How can an antibody grip a surface where greasy side chains lie among charged ones? This site on the divalent-cation tolerance protein CutA, from unclassified Elusimicrobiota, poses that problem across its helices and loops: covering nonpolar surface pays, but burying charges without partners is costly.

Target: MKLGSESKHAVKPATYAAILVTCPTRAEAEALAEKMVEHHLAGCVNVVPGIRSIYRWEGKVEKNDEVLLIVKSRMRMLGELTEFVKENHKYSVPEVIAFSIRGGNNAYLNWIGANTQIVVEEREITLPDHPPTPPPAE

Starting antibody Fv: VH: QVQLVQSGAEVKKPGASVKVSCKASGYTFTDYAMHWVRQAPGQGLEWMGEIKPNNGETNYNEKFKSRVTMTRDTSTSTVYMELSSLRSEDTAVYYCARGYVSLLLVLWGQGTTVTVSS VL: DIQMTQSPSSLSASVGDRVTITCRASQGIDYWLAWYQQKPGKAPKLLIYSGSSSVTGVPSRFSGSGSGTDFTFTISSLQPEDIATYYCQQYKSYPATFGQGTKLEIK

Co-folded model of the target and the binder:
């Protein structure tokens, strides 16, 4: 299959991503998540407490309680999001890994897209007013 | 409403200094670096440096490092750029610009014209 | 320093024309490239970031593409209000650097 201007059937790269970020505490996870949303780096961030991380570090198997962020954004934002996490995370090598979202509820995905654009003239720009995806207890 | 409002035009003689202010409103002042960019008449854009308002940390373009000082006042949400030992080549419009991630400049002030002439 | 070379330096086109401006970085900058529009007497205005992402409210006729070292800014159908100077800027590494600009005029 030939990609580019001549192909009407080319598989498009994933537009949206779910990005995993691990934080040491819930307080740090929530602070980071809030800034991601405020800065339009993410449309929504799920804060998942109670994860158990098992990994090798300095020759030993370590086990720690941590908090997982599931960051919903555009794949194109991964670079910016990675730099933001590196600048705002206590770990020297923070976990930032992306999974492609191959599809789903189009209204929700469009909402993610709309909320991950930089907004400069907000009074002249109307963001879609969809119900957020976060859990009802938000 | 997010705004950057700069101080008014300045006329200076060679050898003097100029201090331009940039007052931010409508957002959390300490969340974003503030940058300064200048533009000489009929010329392009030249990045001068940045200041991080949360801690006052600066990063200057090497070209200006010996003559530029950036400061901030968190109580007034204002950043300042001072350029010393002015030369006629420093005649330009000076812009403050709010950063985003890295060096991306999202919101710009209206500009301050500085004229250096005998 | 990463040098940004913009082409052309000036461009004259008719309303409705497709306009293409290129920007080349002296070393790889991944997608960290922005395009600004500056009208006479006004501050620059960010249009495109991350190589191809539009700021909210930017008309769909403006687009960007490219990665690495070679980037393109396109106006699909030139409008009278698009007369401006356009700048590219890399934001990967200190110091931030801009292309020299492309002055766009109507024939």
């Amino acid at each position: 299959m030939k990609l580019g201007s001549e192909s009407k059937h080319a598989v498009k790269p994933a537009t949206y991503a779910a990005i995993l970020v691990t934080c040491p505490t819930r307080a740090e996870a929530e602070a980071l998540a809030e800034k991601m949303v405020e800065h339009h780096l993410a449309g929504c961030v799920n804060v998942v407490p109670g994860i158990r991380s098992i990994y090798r570090w300095e020759g030993k198997v370590e086990k720690n309680d941590e908090v997982l962020l599931i960051v919903k954004s555009r794949m194109r934002m991964l670079g910016e999001l990675t730099e933001f996490v590196k600048e705002n995370h206590k770990y020297s090598v923070p976990e930032v890994i992306a999974f492609s979202i191959r599809g789903g509820n189009n209204a929700y995905l469009n909402w993610i897209g709309a909320n991950t654009q930089i907004v400069v003239e907000e009074r002249e720009i109307t963001l879609p007013d969809h119900p957020p995806t976060p859990p009802p207890a938000e | 409403q997010v705004q950057l409002v700069q101080s008014g035009a300045e006329v200076k003689k060679p050898g003097a200094s100029v201090k331009v202010s940039c007052k931010a409103s409508g957002y959390t002042f300490t969340d974003y670096a503030m940058h300064w960019v200048r533009q000489a008449p009929g010329q392009g854009l030249e990045w001068m440096g940045e200041i991080k308002p949360n801690n006052g940390e600066t990063n200057y373009n090497e070209k200006f490092k010996s003559r530029v000082t950036m400061t901030r006042d968190t109580s007034t949400s204002t950043v300042y750029m001072e350029l010393s030992s002015l030369r006629s080549e420093d005649t330009a419009v000076y812009y403050c610009a709010r950063g985003y991630v890295s060096l991306l400049l999202v919101l710009w002030g209206q500009g301050t014209t500085v004229t250096v002439s005998s | 320093d990463i040098q940004m070379t913009q082409s052309p330096s000036s461009l004259s086109a008719s309303v409705g024309d497709r306009v293409t401006i290129t920007c080349r970085a002296s070393q790889g900058i991944d997608y960290w490239l922005a395009w600004y529009q500056q009208k006479p007497g006004k501050a620059p205005k960010l249009l495109i970031y991350s190589g191809s992402s539009s700021v909210t409210g930017v008309p769909s006729r403006f687009s960007g593409s490219g990665s690495g070292t070679d980037f393109t800014f396109t106006i699909s159908s030139l409008q009278p209000e698009d007369i401006a100077t356009y700048y590219c800027q890399q934001y990967k590494s200190y110091p931030a650097t801009f292309g020299q600009g492309t002055k766009l005029e109507i024939k």

Every structure and outcome here is a computed prediction, not a laboratory measurement. Numbering is sequential along each chain. Antibody residues are marked heavy or light; all others are the target's.

## Candidate 1: CDR-H3

Heavy Ser102 has no steady target contact. What does heavy S102G do?

Result: It is predicted to be advantageous and becomes the running best. The glycine grazes Glu87, heavy Asp31 gains contact with His39, and light Trp32 leaves Glu83. Added flexibility may let the loop settle differently.

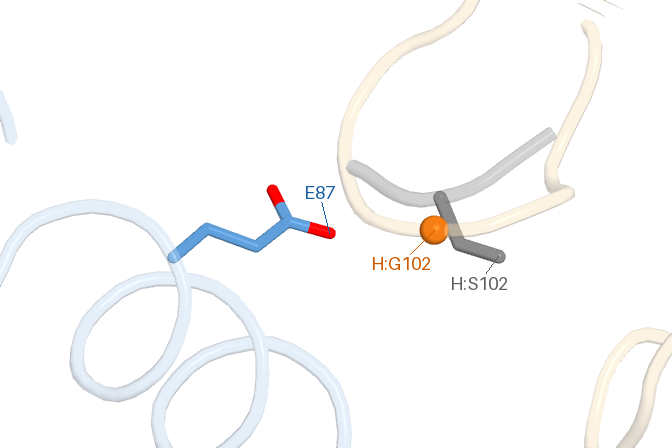
Heavy S102G near Glu87, with the old side chain gray, the new one orange and target residues blue. The close-ups each come from a single predicted structure, whose polar contacts are dashed; only those that persist from model to model count as bonds in the text.

## Candidate 2: CDR-H3 and CDR-L2

Heavy Leu104 brushes Ile118, while light Thr56 hydrogen-bonds to the Ile118 backbone and rests against Val119. How does heavy L104P + light T56L fare?

Result: It comes out far behind in the prediction, with no reliable binding pose. Proline may distort CDR-H3, but neither edit is tested alone.

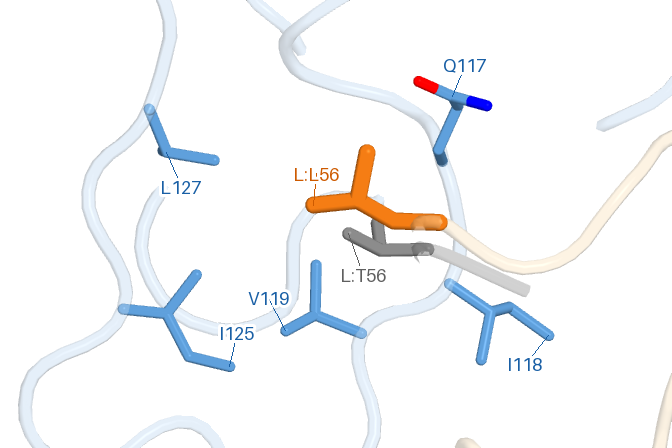
Light T56L beside Ile118, Val119 and Ile125.

## Candidate 3: CDR-L1

Light Tyr31 lies against Arg76. What follows from light Y31R?

Result: It is predicted to be severely damaging, and the complex cannot be placed with confidence. Trading an aromatic ring for a positive charge beside Arg76 plausibly replaces packing with repulsion.

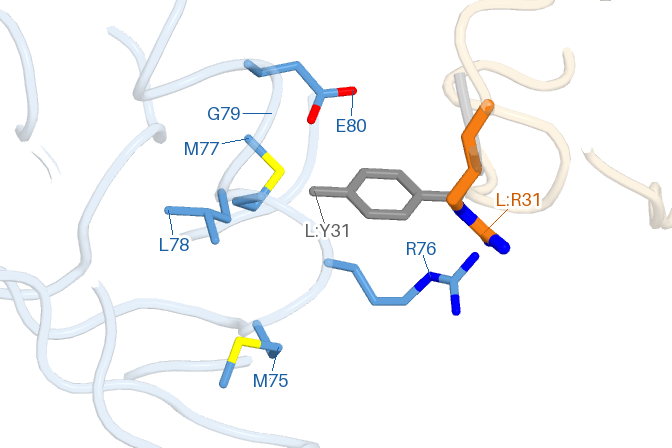
Light Y31R with Arg76 and its neighbours.

## Candidate 4: CDR-H3 and CDR-L2

Heavy Val106 touches Ile118, and the light Ser54 backbone hydrogen-bonds to Gln117. What about enlarging both, with heavy V106W + light S54Q?

Result: The pair underperforms badly in silico, leaving no trustworthy pose. Tryptophan may crowd Ile118, though the glutamine could also contribute.

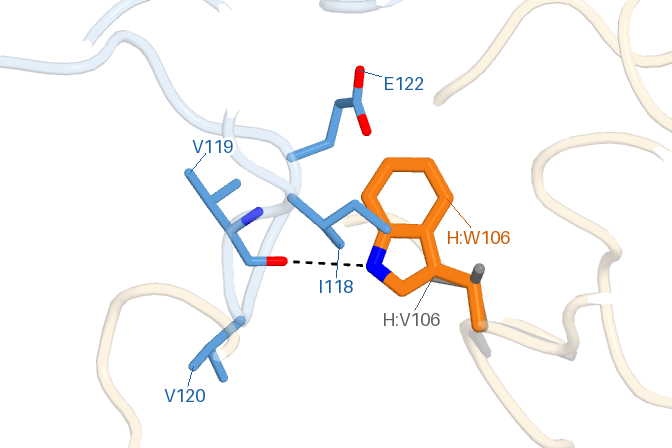
Heavy V106W near Ile118 and Val120.

## Candidate 5: CDR-H1 and CDR-L1

Heavy Asp31 forms a salt bridge with Lys35 and touches His39; light Tyr31 still meets Arg76. Where does heavy D31N + light Y31V land?

Result: It is far inferior by the score, and its placement is uncertain. Losing the charge, the ring or both could be responsible.

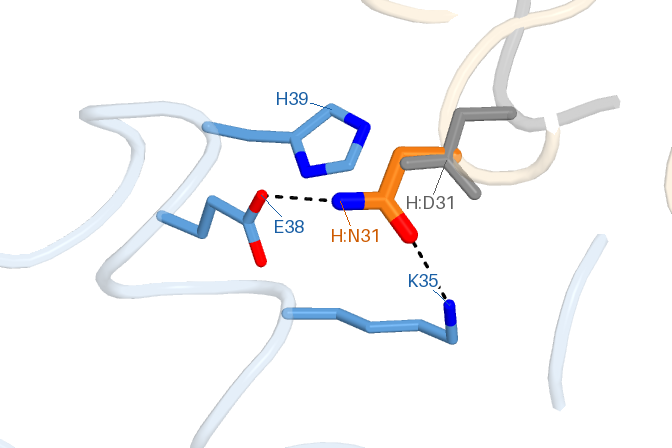
Heavy D31N with Lys35, Glu38 and His39.

## Candidate 6: two tyrosines

Heavy Tyr100, in CDR-H3, hydrogen-bonds to the His39 backbone and nestles among His39, Leu41, Met77 and Ile118. What if it changes along with Arg76's partner, in heavy Y100H + light Y31D?

Result: This is predicted to diminish binding sharply, and no dependable pose emerges. Aspartate could complement Arg76, but the lost tyrosine packing probably outweighs any attraction.

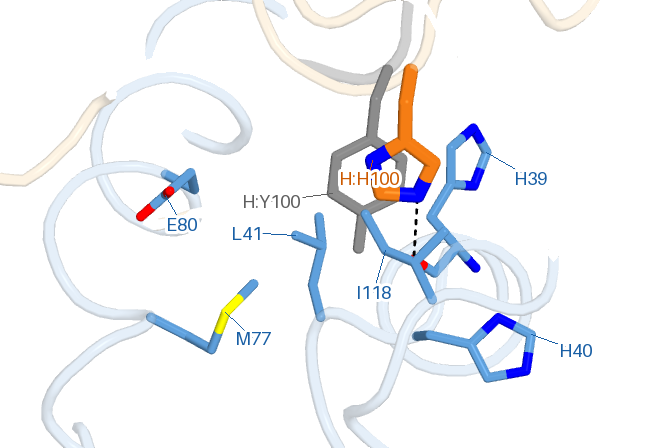
Heavy Y100H among His39, Leu41, Met77 and Ile118.

## Candidate 7: CDR-L1 and CDR-L2

Light Trp32 covers Gly79, and light Ser53 hydrogen-bonds to Arg74. What comes of light W32Q + S53T?

Result: It outperforms the running best in silico, and both edits stay. Glutamine still covers Gly79, while threonine skims Arg74, Arg76, Thr116 and Gln117. Light Tyr49 and light Ser50 lose hydrogen bonds to Arg74 and the Arg76 backbone, respectively. These contacts do not explain the gain.

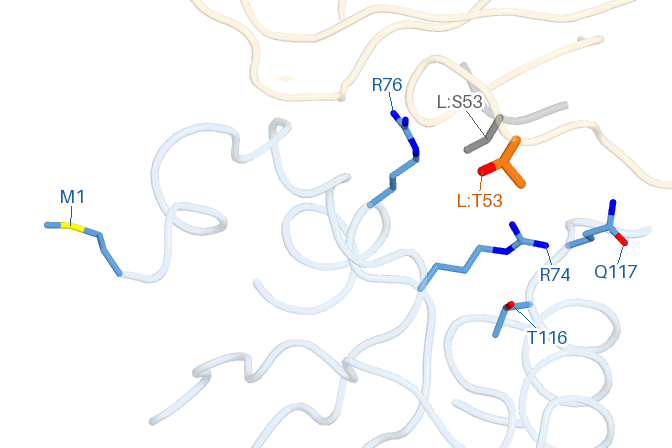
Light S53T near Arg74, Arg76, Thr116 and Gln117.

## Candidate 8: CDR-H1 and CDR-H3

Heavy Asp31 engages Lys35 and His39, and heavy Val106 meets Ile118. How does lengthening one and shortening the other, heavy D31E + V106A, turn out?

Result: It comes out behind in the prediction. Glutamate loses both partners and approaches the like-charged Glu38; alanine leaves Ile118 and only grazes Val120. Heavy Tyr100 also loses Leu41. Either edit could bear the cost.

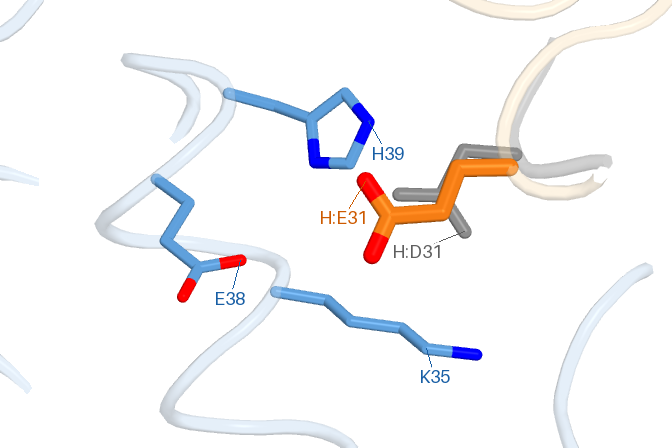
Heavy D31E beside Lys35, Glu38 and His39.

## Candidate 9: CDR-H2 and CDR-L2

Heavy Asn54 has no lasting target partner, while light Ser52 hydrogen-bonds to Arg76. What should we expect of heavy N54K + light S52G?

Result: The pair is superior by the score and is carried forward. Lysine finds no steady contact, and glycine scarcely reaches Arg76. The contacts leave the improvement unexplained, though glycine might relax CDR-L2.

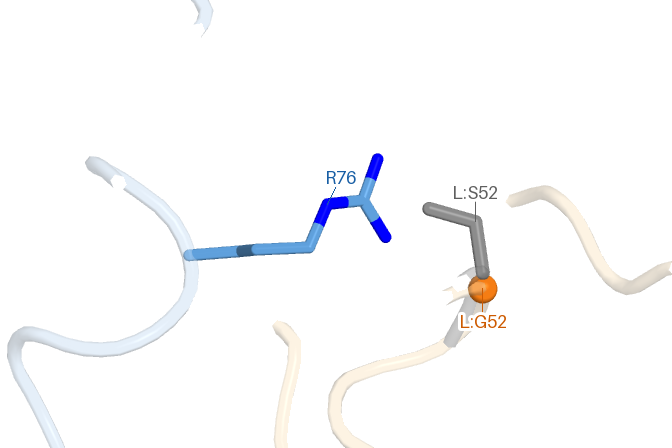
Light S52G next to Arg76.

## Candidate 10: two threonines

In CDR-L2, light Thr53 now rests on Arg74. Light Thr56 touches Gln117 and Val119 and hydrogen-bonds to the Ile118 backbone. What does light T53I + T56Y bring?

Result: It is predicted to boost binding and becomes the running best. Isoleucine spans Arg74, Arg76 and Met77. Tyrosine keeps the backbone-to-backbone bond with Ile118 and covers Val119 and Ile125. Heavy Val2 gains Glu121, while light Val55 loses Val120. Broader nonpolar packing probably helps, though the credit cannot be divided.

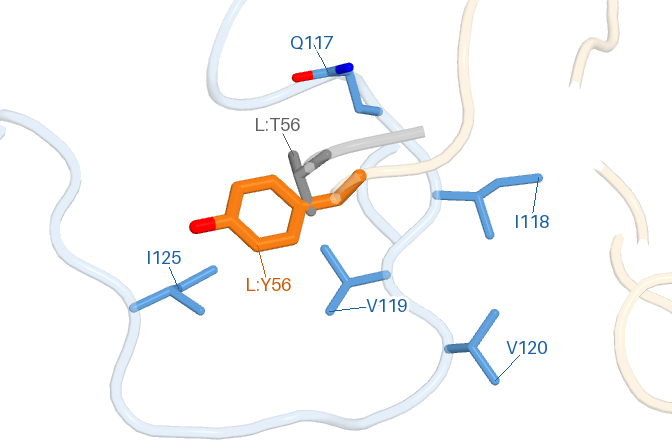
Light T56Y with Ile118, Val119 and Ile125.

## Candidate 11: two smaller side chains

Heavy Val106 sits against Ile118, and light Tyr56 against Val119 and Ile125. What happens with heavy V106A + light Y56L?

Result: The candidate underperforms in silico. Alanine hardly reaches Ile118 or Val120; leucine retains the backbone bond and Val119 but misses Ile125. Thinner coverage of this target loop is the likely cause.

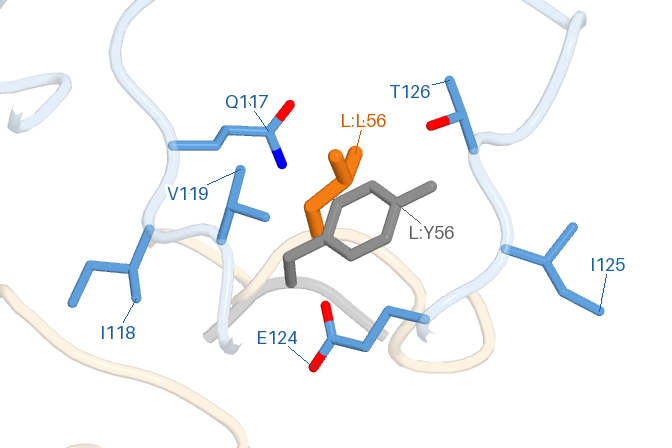
Light Y56L near Ile118, Val119 and Ile125.

## Candidate 12: CDR-H1 and CDR-H3

Heavy Asp31 touches His39, while heavy Val101 fits among Leu41, Glu80, Glu83 and Phe84. How does heavy D31K + V101Y compare?

Result: It is inferior by the score. Lysine keeps His39. Tyrosine gains Met77 but gives up Glu83 and Phe84, and heavy Tyr100 loses Leu41. The ring may fit poorly, although the charge reversal could matter too.

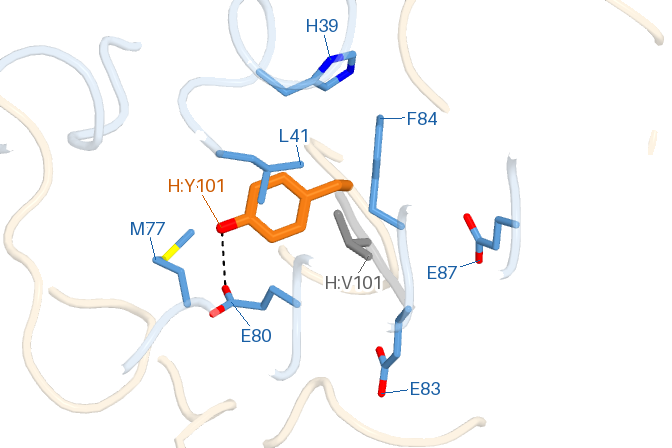
Heavy V101Y among Leu41, Met77, Glu80, Glu83 and Phe84.

## Candidate 13: around Arg76

Light Tyr31 leans on Arg76, which light Gly51 in CDR-L2 just brushes. What is the effect of light Y31K + G51P?

Result: It comes out far behind in the prediction. Both new residues merely graze Arg76, and light Ser50 loses its hydrogen bond to Glu80. Removing the ring probably hurts again, and proline may strain its loop.

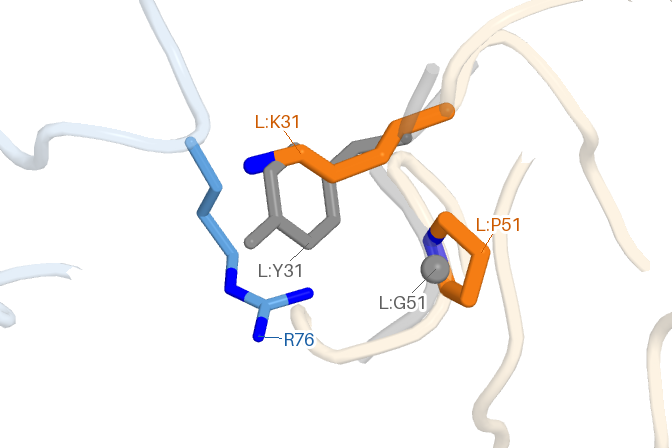
Light Y31K + G51P beside Arg76.

## Candidate 14: CDR-H3

Heavy Val106 still contacts Ile118. What does heavy V106A do by itself?

Result: It is predicted to be damaging. Alanine leaves Ile118 and only skims Val120, while heavy Val2 loses Glu121 and heavy Asp31 loses His39. Valine seems to help seat the heavy chain.

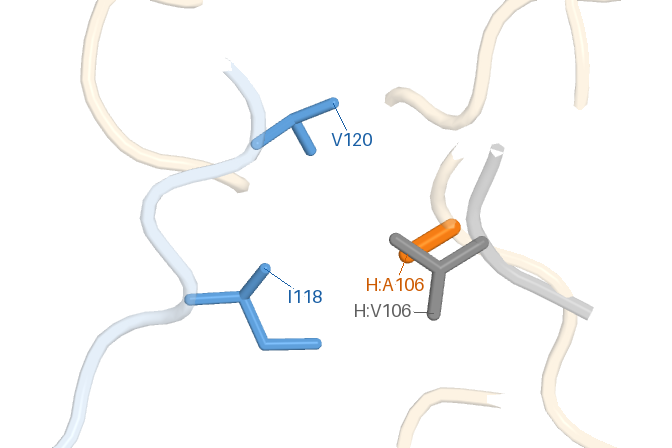
Heavy V106A with Ile118 and Val120.

## Candidate 15: CDR-H1

Heavy Asp31 lies against His39. How does heavy D31E fare alone?

Result: It is predicted to be tolerated, about level with the running best, and is not kept. Glutamate retains His39 and adds a hydrogen bond to it. This suggests that alanine is the larger liability in candidate 8, although the surrounding sequence differs.

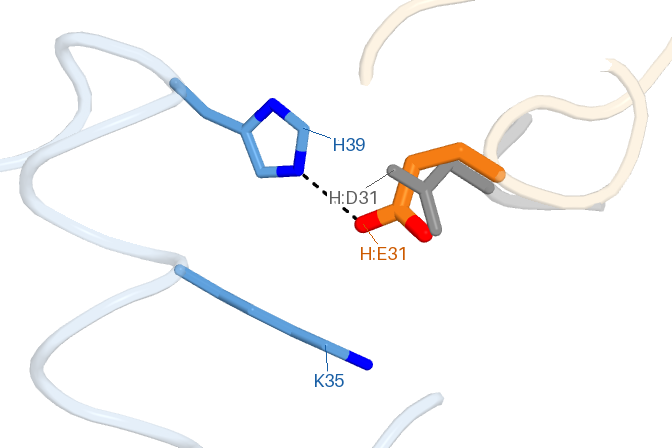
Heavy D31E near Lys35 and His39.

## What does this target want?

The overall best is candidate 10, far ahead of the start in the prediction. It carries heavy N54K + S102G and light W32Q + S52G + S53I + T56Y.

Final design: VH: QVQLVQSGAEVKKPGASVKVSCKASGYTFTDYAMHWVRQAPGQGLEWMGEIKPKNGETNYNEKFKSRVTMTRDTSTSTVYMELSSLRSEDTAVYYCARGYVGLLLVLWGQGTTVTVSS VL: DIQMTQSPSSLSASVGDRVTITCRASQGIDYQLAWYQQKPGKAPKLLIYSGGISVYGVPSRFSGSGSGTDFTFTISSLQPEDIATYYCQQYKSYPATFGQGTKLEIK

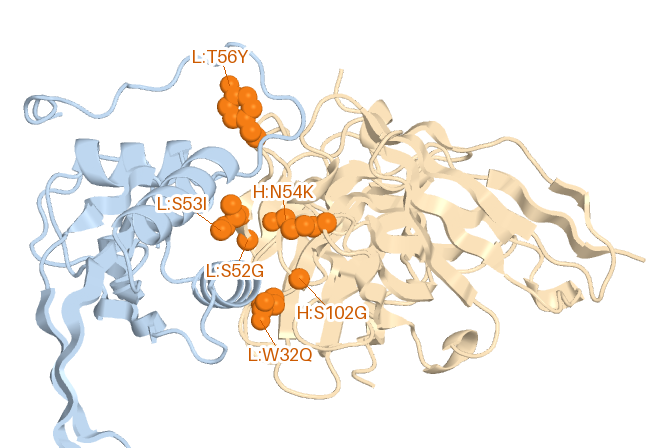
The final complex, target pale blue and binder pale orange, with side chains that differ from the start as orange spheres.

The predictions favor nonpolar cover along the Ile118 loop: valine at heavy 106 and tyrosine at light 56, supported by light Tyr49, light Val55 and backbone hydrogen bonds. Around Arg76 they favor tyrosine at light 31 and isoleucine at light 53. Heavy Tyr100 and the compact heavy Val101 cover Leu41, heavy Tyr32 engages His39, and light Ser50 and light Tyr91 supply hydrogen bonds to Glu80. Either acidic residue suits heavy 31, and glycine suits heavy 102.

They disfavor shrinking heavy Val106 and replacing light Tyr31, which is missing only from candidates that fall far behind. Proline at heavy 104 or light 51, histidine at heavy 100 and large rings at heavy 101 or 106 also look risky, though that evidence comes only from paired edits.